Mutating a nanobody against a phage tail assembly protein

A histidine, able both to pack against side chains and to form hydrogen bonds, sits on a helix in the binding site of our target, a phage tail assembly protein from Neisseriales. The binder is a nanobody. All structures and binding effects here are computed predictions, not experimental findings.

Target sequence: MSQNQKSAGLVEVKLSGGRVARVLPFKGIHIRLARRMQVEAGHDFLFALIAQTTTIDGNGIVPEDLDEMAGSDVVKLQQAVEGN

Starting nanobody: EVQLVESGGRLVRTGGSLRLSCAASGYTFNDLNSGWFRQAPGKEREVVAAIIWGGDDAWYADSVKGRFTISRDNAKNTVYLQMNSLKPEDTAVYYCARNVYNPSASPSEWFQWYWGQGTQVTVSS

In silico complex, binder last:
Amino acid sequence: MSQNQKSAGLVEVKLSGGRVARVLPFKGIHIRLARRMQVEAGHDFLFALIAQTTTIDGNGIVPEDLDEMAGSDVVKLQQAVEGN
Amino acid sequence: EVQLVESGGRLVRTGGSLRLSCAASGYTFNDLNSGWFRQAPGKEREVVAAIIWGGDDAWYADSVKGRFTISRDNAKNTVYLQMNSLKPEDTAVYYCARNVYNPSASPSEWFQWYWGQGTQVTVSS
């Protein structure tokens, strides 16, 4: 509750350093493609799913960007995607 | 080389309408999501509308819901934003964005975001 803000299906997540992530709704196709990215490219499944639907401060991200983020920020993004 | 080019931004009066276009070239693959973002002076870029994979399922920010419509023409590889009942608060540079899965690329490029250069929309009182 205290970590997420919603606006019309978009989930806003406050990250460390004052950054703001915005997570759009996703569908089963995003899950299926995240599995393909995992199997075919070796990406982490969750990071591939997050990257497809999330911008940070209005910028797109790729799965590898999550490798460099604070673990607490990644957990917040994971929770936002799973609740969305 | 992938390029997204926005067009259609101009000055309009409050209550007016505009249609923005975003033509893509340099790729022939599935967009996972296609969307329109905007950035007003002094503010961060925000998403205003998106088409989520599968065609007609669209998401809109509360501030534009009921006034803006996103659509896609696959034959022209173009995404549109129809903007009606424009308000001064809609004044911004509008960017189209797409994210894409391309398994023919190198692994580091299998998933990419592409952005256009932006088109200015100004809504006068």

Residues are numbered sequentially along each chain, without an antibody numbering scheme. The nanobody meets the target with its framework and its three binding loops, CDR1 to CDR3. Each mutant is built from and compared with the parent, the best design so far.

The first mutant has tyrosine in place of Asn33 in CDR1, with phenylalanine in place of Tyr101 and alanine in place of Ser106 in CDR3. Asn33 hydrogen-bonds to the target's His30 and Gln52 backbone, Tyr101 rests on target Leu33 and Met37, and Ser106 has no lasting contact. In our computational screen, these mutations are predicted to strengthen binding, and the mutant becomes the parent. Tyr33 lies against target Leu24, His30 and Thr53 and bonds to the Pro25 backbone, while Phe101 keeps target Leu33. A ring that adds packing while still offering a hydrogen bond may explain the gain, though its effect is not isolated.

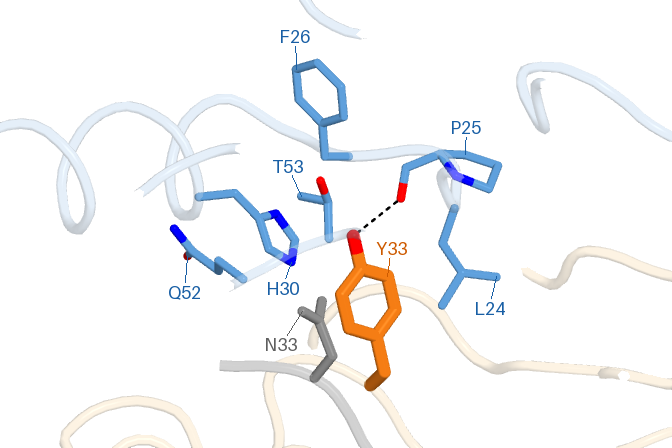
Tyrosine (orange) in place of Asn33 (gray), with target residues including Leu24, Pro25, His30 and Thr53 in blue. Only one of the repeated predictions is pictured each time, with dashes for its possible hydrogen bonds; the discussion ignores those that don't recur across predictions.

Next come glycine in place of Asp57 in CDR2 and, in CDR3, asparagine in place of Pro103 and proline in place of Phe111. Asp57 forms a salt bridge with target Lys27, Pro103 grazes target Arg36, and Phe111 covers target Leu33, Met37 and Gln52. The modelled mutant looks like a far worse binder than the parent. It cannot be placed reliably on the target, perhaps because a charge pair and an aromatic ring vanish together.

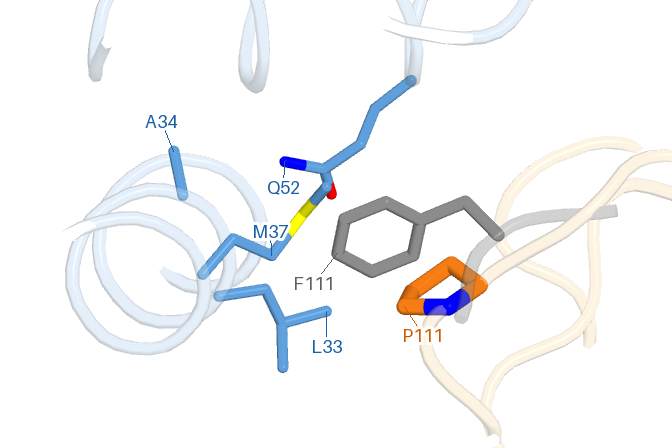
Proline in place of Phe111, near target Leu33, Met37 and Gln52.

Now put asparagine in place of Ile52 in CDR2 and methionine in place of Ser108 in CDR3. Ile52 presses on target Pro25 and Lys27, bonding to the latter through its own backbone; Ser108 only skims the target. After these mutations, the binder is predicted to hold on much more loosely than the parent. No dependable bound structure emerges. Polar asparagine may be a poor partner for the nonpolar proline ring.

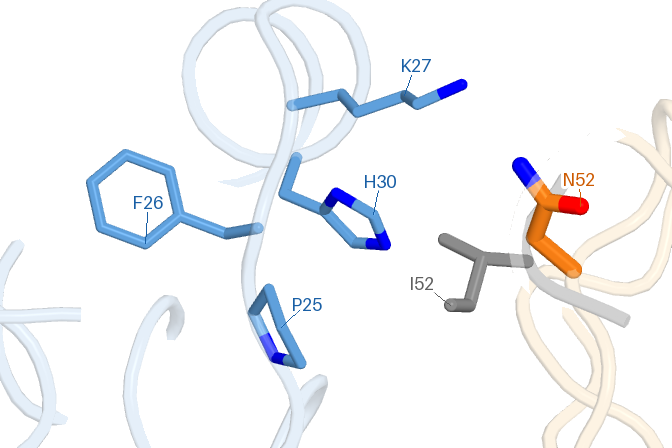
Asparagine in place of Ile52, near target Pro25 and Lys27.

Take arginine alone in place of Tyr33, whose ring meets target Leu24, His30 and Thr53. If this mutation is made, the nanobody is expected to bind far worse. Arg33 touches target Leu24 and bonds to the Pro25 and Gln52 backbones, but leaves His30 and Thr53. Hydrogen bonds from a flexible, charged side chain apparently cannot replace the ring's packing.

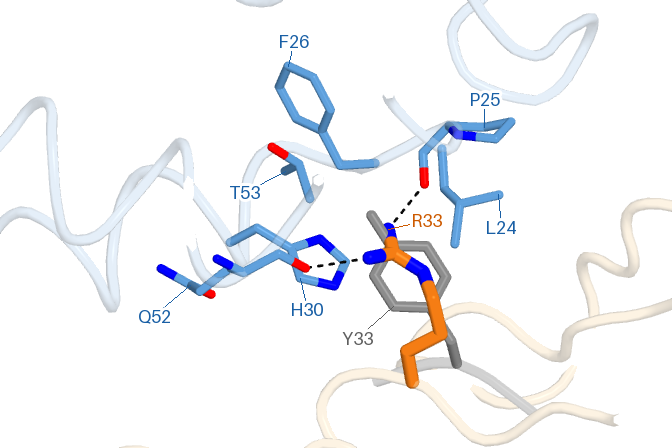
Arginine in place of Tyr33, near target Leu24, Pro25, His30 and Gln52.

Another mutant combines phenylalanine in place of Tyr33, arginine in place of Ile52 and tryptophan in place of Phe101. The old residues contact the target's Pro25 backbone, Lys27 and Leu33, respectively. Our screen predicts greatly weakened binding, with no trustworthy arrangement of the complex. The missing hydroxyl, a positive charge beside target Lys27 or the larger ring could each contribute.

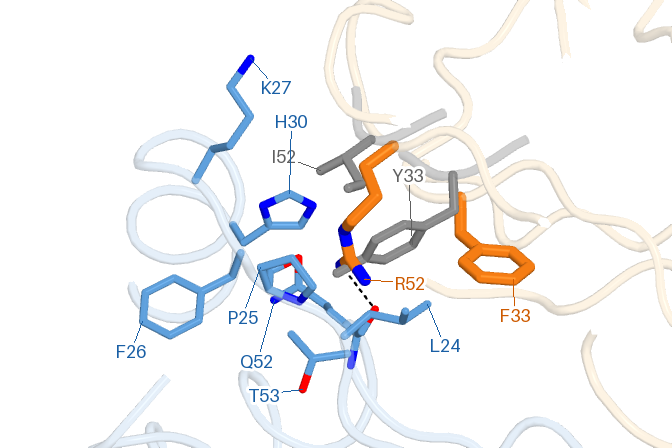
Arginine in place of Ile52 and phenylalanine in place of Tyr33, near target Pro25, Lys27 and His30.

Consider valine in place of both Ile52 and Trp53 in CDR2, with tyrosine in place of Pro107 in CDR3. Ile52 meets target Pro25 and Lys27, Trp53 target Ile29, and Pro107 target Ala41. This mutant looks like a worse binder than the parent in the model. Val52 and Tyr107 keep those partners, while Val53 trades target Ile29 for a backbone hydrogen bond to Lys27. The shorter Val52 may fill its space less well.

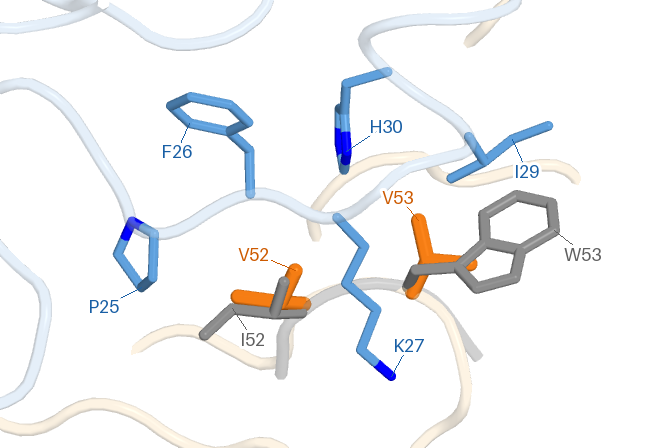
Valine in place of Ile52 and Trp53, near target Pro25, Lys27 and Ile29.

Try lysine in place of Tyr33 with phenylalanine in place of Asn99 in CDR3. Both old residues bond to the target backbone, at Pro25 and Gln52 respectively. Afterward, the binder's predicted hold is much looser than the parent's. Its position is uncertain, so lost ring packing and crowding by Phe99 are only possibilities.

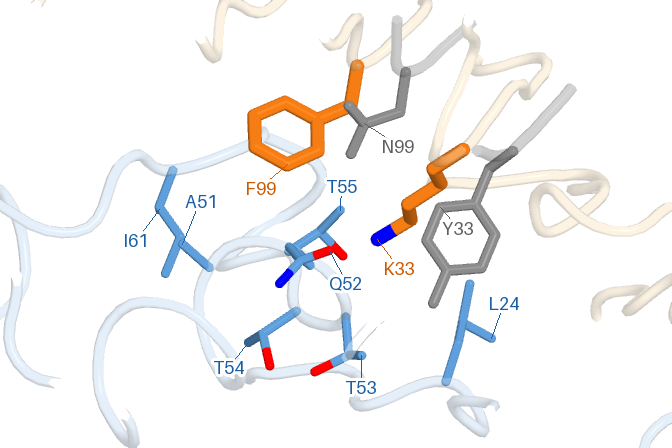
Lysine in place of Tyr33 and phenylalanine in place of Asn99, near target Leu24, Gln52 and Thr53.

Within CDR2, put histidine in place of Ile52, isoleucine in place of Trp53 and valine in place of Asp57. Together the old residues cover target Pro25, Lys27 and Ile29. If these mutations are made, binding is expected to be worse. His52 adds target Phe26 and Ile53 keeps target Ile29, while binder Asp56 takes over the salt bridge. However, CDR1 loses contacts with target His30, Gln52 and Thr53, suggesting that changing one loop unsettles its neighbor.

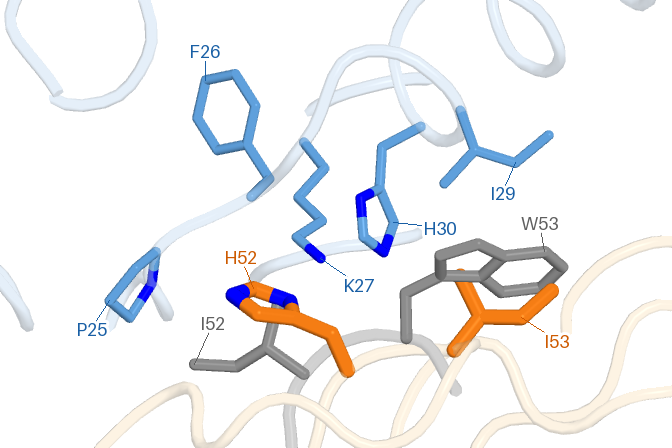
Histidine in place of Ile52 and isoleucine in place of Trp53, near target Phe26, Lys27 and Ile29.

The next mutant has isoleucine in place of Tyr33, serine in place of Asp56 in CDR2 and tyrosine in place of Phe101. Tyr33 spans target Leu24, His30 and Thr53, Asp56 has no regular partner, and Phe101 touches target Leu33. In our screen, the combination is predicted to weaken binding. Tyr101 gains a hydrogen bond to target Arg36, but Ile33 reaches only target Leu24, a loss that probably outweighs it.

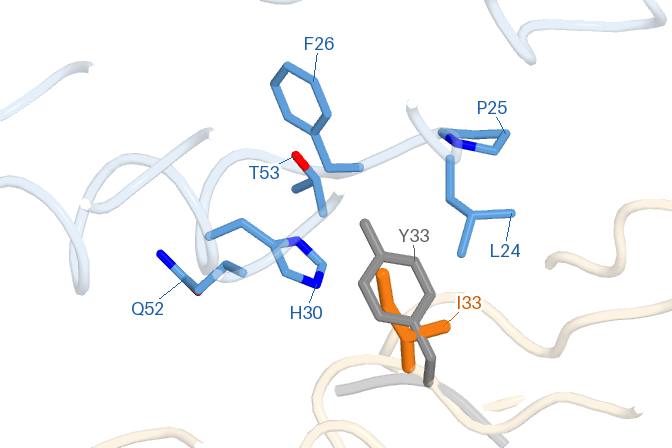
Isoleucine in place of Tyr33, near target Leu24, His30 and Thr53.

Now put alanine in place of Trp53, which leans on target Ile29, and histidine in place of Glu109, a CDR3 residue without a stable contact. The modelled mutant looks like a better binder than the parent and replaces it. Both new residues merely brush the target, and binder Phe101 gains target Arg36. The contacts do not clearly explain the improvement, but the tryptophan seems dispensable.

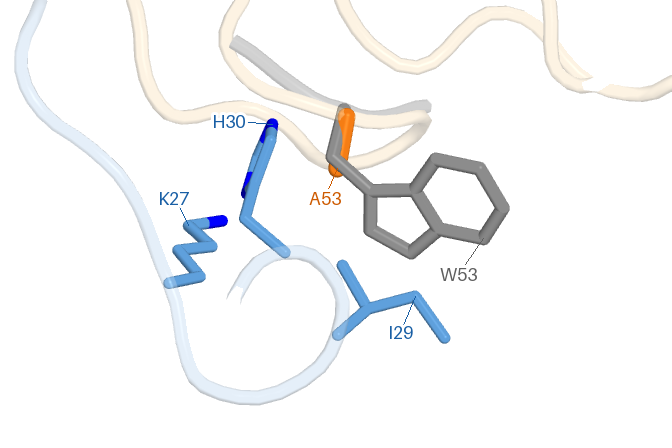
Alanine in place of Trp53, near target Lys27, Ile29 and His30.

On this parent, try arginine in place of Tyr33 and isoleucine in place of Phe101. The tyrosine still meets target Leu24, His30 and Thr53, and the phenylalanine target Leu33 and Arg36. After these mutations, the binder is predicted to hold on more loosely. Arg33 again misses target His30 and Thr53, a likely cost, and Ile101 exchanges target Arg36 for Met37.

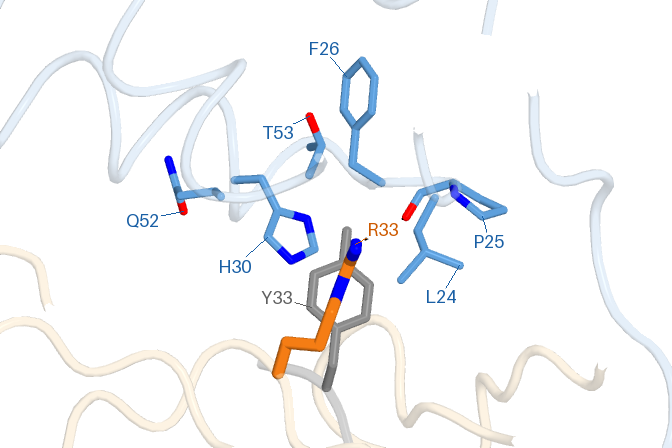
Arginine in place of Tyr33, near target Leu24, Pro25 and His30.

Another mutant joins arginine in place of Tyr33 with glutamate in place of Asp57 and alanine in place of Ser108. The old residues make polar contacts with the target's Pro25 backbone, Lys27 and Glu64, respectively. With these mutations, the nanobody is expected to bind far worse. No credible complex is available to inspect, but the result fits the cost of Arg33 alone.

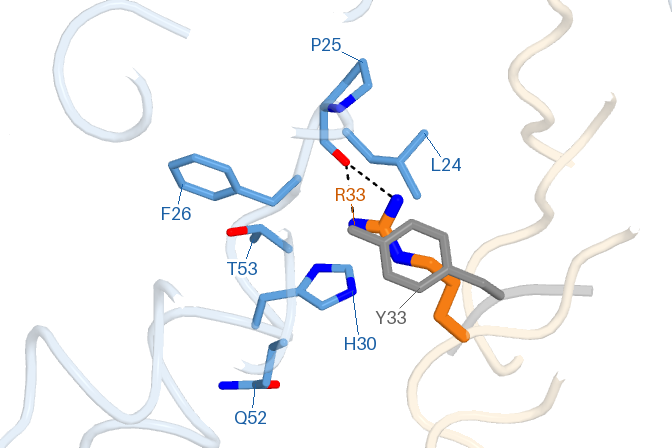
Arginine in place of Tyr33, near target Pro25, His30 and Thr53.

Next are valine in place of Leu32 in CDR1, isoleucine in place of Asn99 and methionine in place of Phe111. All the old residues contact target Gln52, and Leu32 and Phe111 also touch target Leu33. Our screen predicts much weaker binding. Neither Val32 nor Met111 reaches that leucine, and Ile99 lacks the hydrogen bond. Poorer cover of the target helix may be responsible.

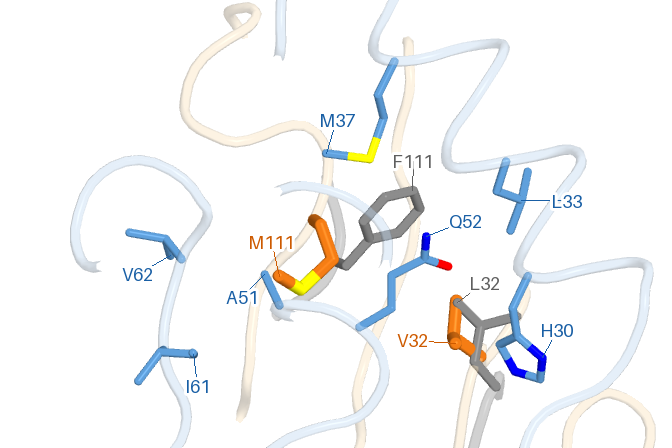
Methionine in place of Phe111 and valine in place of Leu32, near target His30, Leu33, Met37 and Gln52.

Take glycine alone in place of Asn99, which bonds to the backbone of target Gln52. In the model, this mutant looks like a far better binder, and it becomes the parent. Gly99 makes no lasting contact, but Leu32 now packs against target Ile29 and His30, and Tyr33 bonds to that histidine. Pro107 and Phe111 of the binder give up some packing. Removing the side chain may free space or relax CDR3, letting CDR1 settle against the helix.

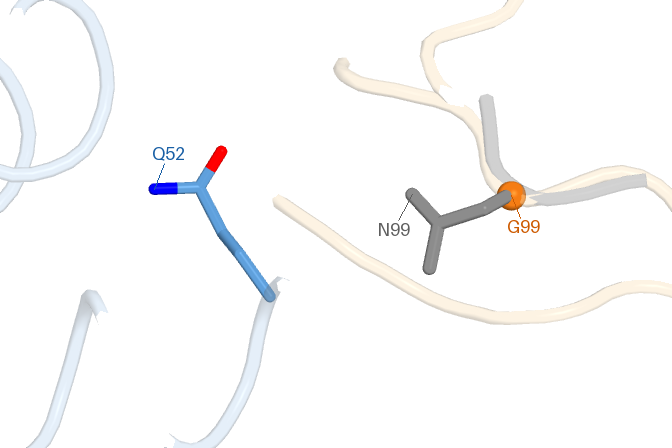
Glycine in place of Asn99, near target Gln52.

Now put phenylalanine in place of Trp110, the CDR3 residue lying across target Arg36, Met37, Glu40 and Ala41. After this mutation, the binder's computed hold is looser than the parent's. Phe110 loses target Arg36 but keeps the rest, suggesting that the smaller ring covers too little of the helix.

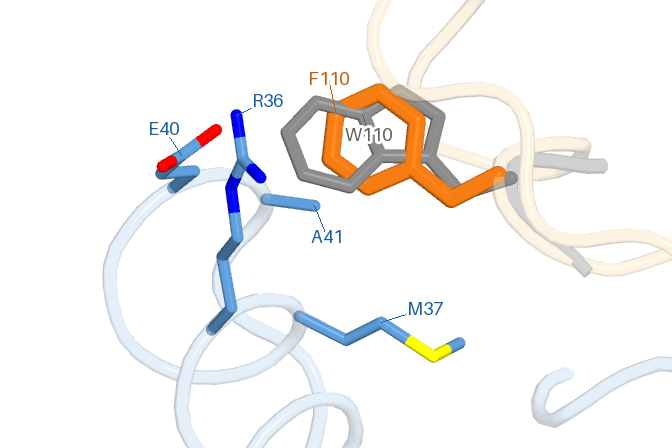
Phenylalanine in place of Trp110, near target Arg36, Met37, Glu40 and Ala41.

Further along CDR3, try proline in place of Trp113, which rests on target Leu24 and Thr55. If this mutation is made, the nanobody is expected to bind far worse. Its bound position is unresolved. Proline removes a broad ring and restricts the backbone, and either could matter.

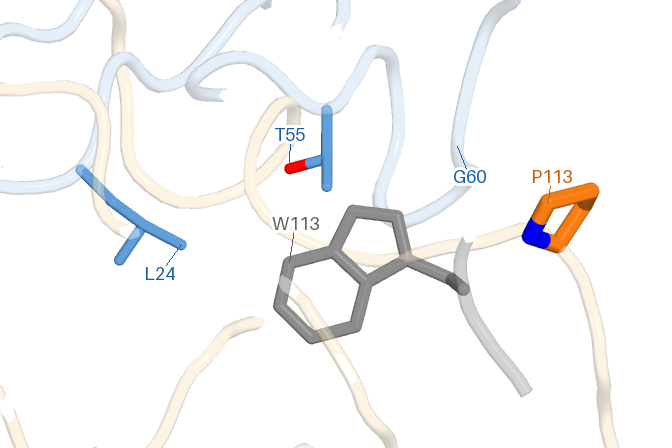
Proline in place of Trp113, laid onto the parent's pose near target Leu24, Thr55 and Gly60.

Consider asparagine in place of Trp110, the ring covering the target helix from Arg36 to Ala41. In our screen, this mutation is predicted to weaken binding sharply. Asn110 finds no steady partner, and Tyr33 loses its hydrogen bond to target His30. Alongside the milder loss with phenylalanine, this suggests that aromatic area matters here.

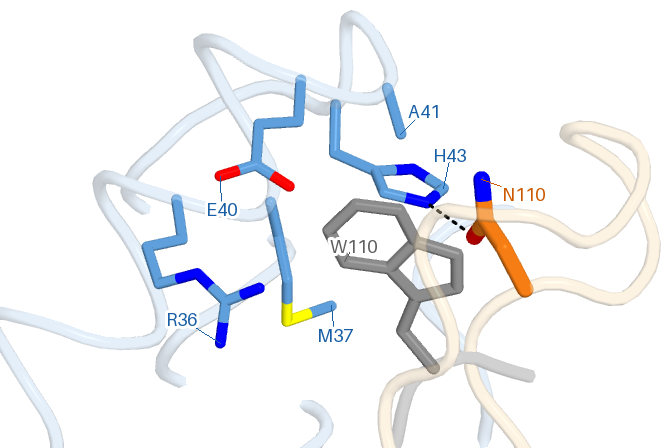
Asparagine in place of Trp110, near target Arg36, Met37, Glu40 and Ala41.

Put tyrosine in place of both Ile52, which meets target Pro25 and Lys27, and Ala53, which scarcely reaches the target. The modelled mutant looks like a worse binder than the parent. Tyr53 picks up target Ile29, but Tyr52 loses target Pro25, and Leu32 loses its backbone bond to target His30. The paired rings may be too bulky for the parent's fit.

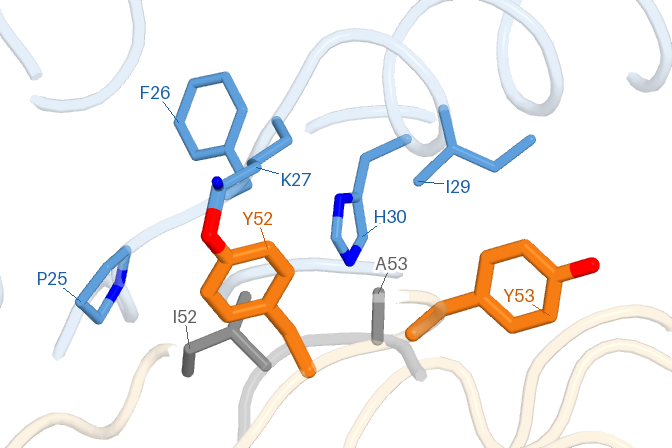
Tyrosine in place of Ile52 and Ala53, near target Pro25, Lys27 and Ile29.

The best design overall carries Tyr33, Ala53, Gly99, Phe101, Ala106 and His109. It is predicted to bind far better than the starting nanobody, with a confidently modelled interface.

Final nanobody: EVQLVESGGRLVRTGGSLRLSCAASGYTFNDLYSGWFRQAPGKEREVVAAIIAGGDDAWYADSVKGRFTISRDNAKNTVYLQMNSLKPEDTAVYYCARGVFNPSAAPSHWFQWYWGQGTQVTVSS

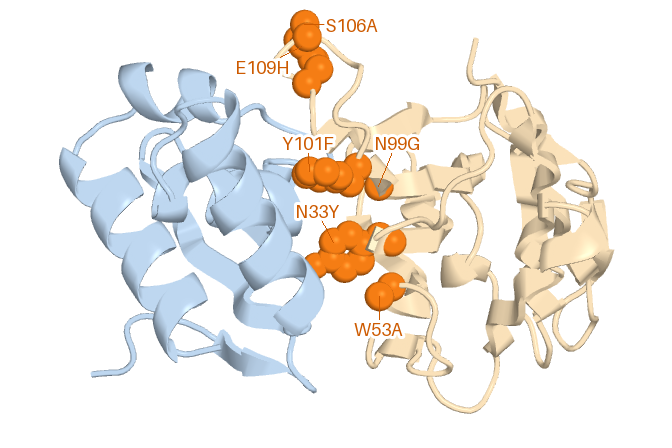
The final complex, with the target pale blue, the binder pale orange and the side chains that differ from the start as orange spheres.

Against this target, the predictions favor aromatic side chains at particular binder positions. Tyr33 joins packing on target Leu24 and His30 with hydrogen bonds, Trp110 covers the target helix from Arg36 to Ala41, and Trp113 lies on target Leu24 and Thr55. They also favor glycine at binder position 99, even at the price of a hydrogen bond.

Less certainly, because the evidence comes from combined mutations, they favor nonpolar Leu32, Ile52, Phe101 and Phe111 in the binder, a small residue at position 53, and binder Asp57 opposite target Lys27. They argue against charged or aliphatic replacements for Tyr33, smaller side chains at 110, proline at 113 and, tentatively, bulk at 99.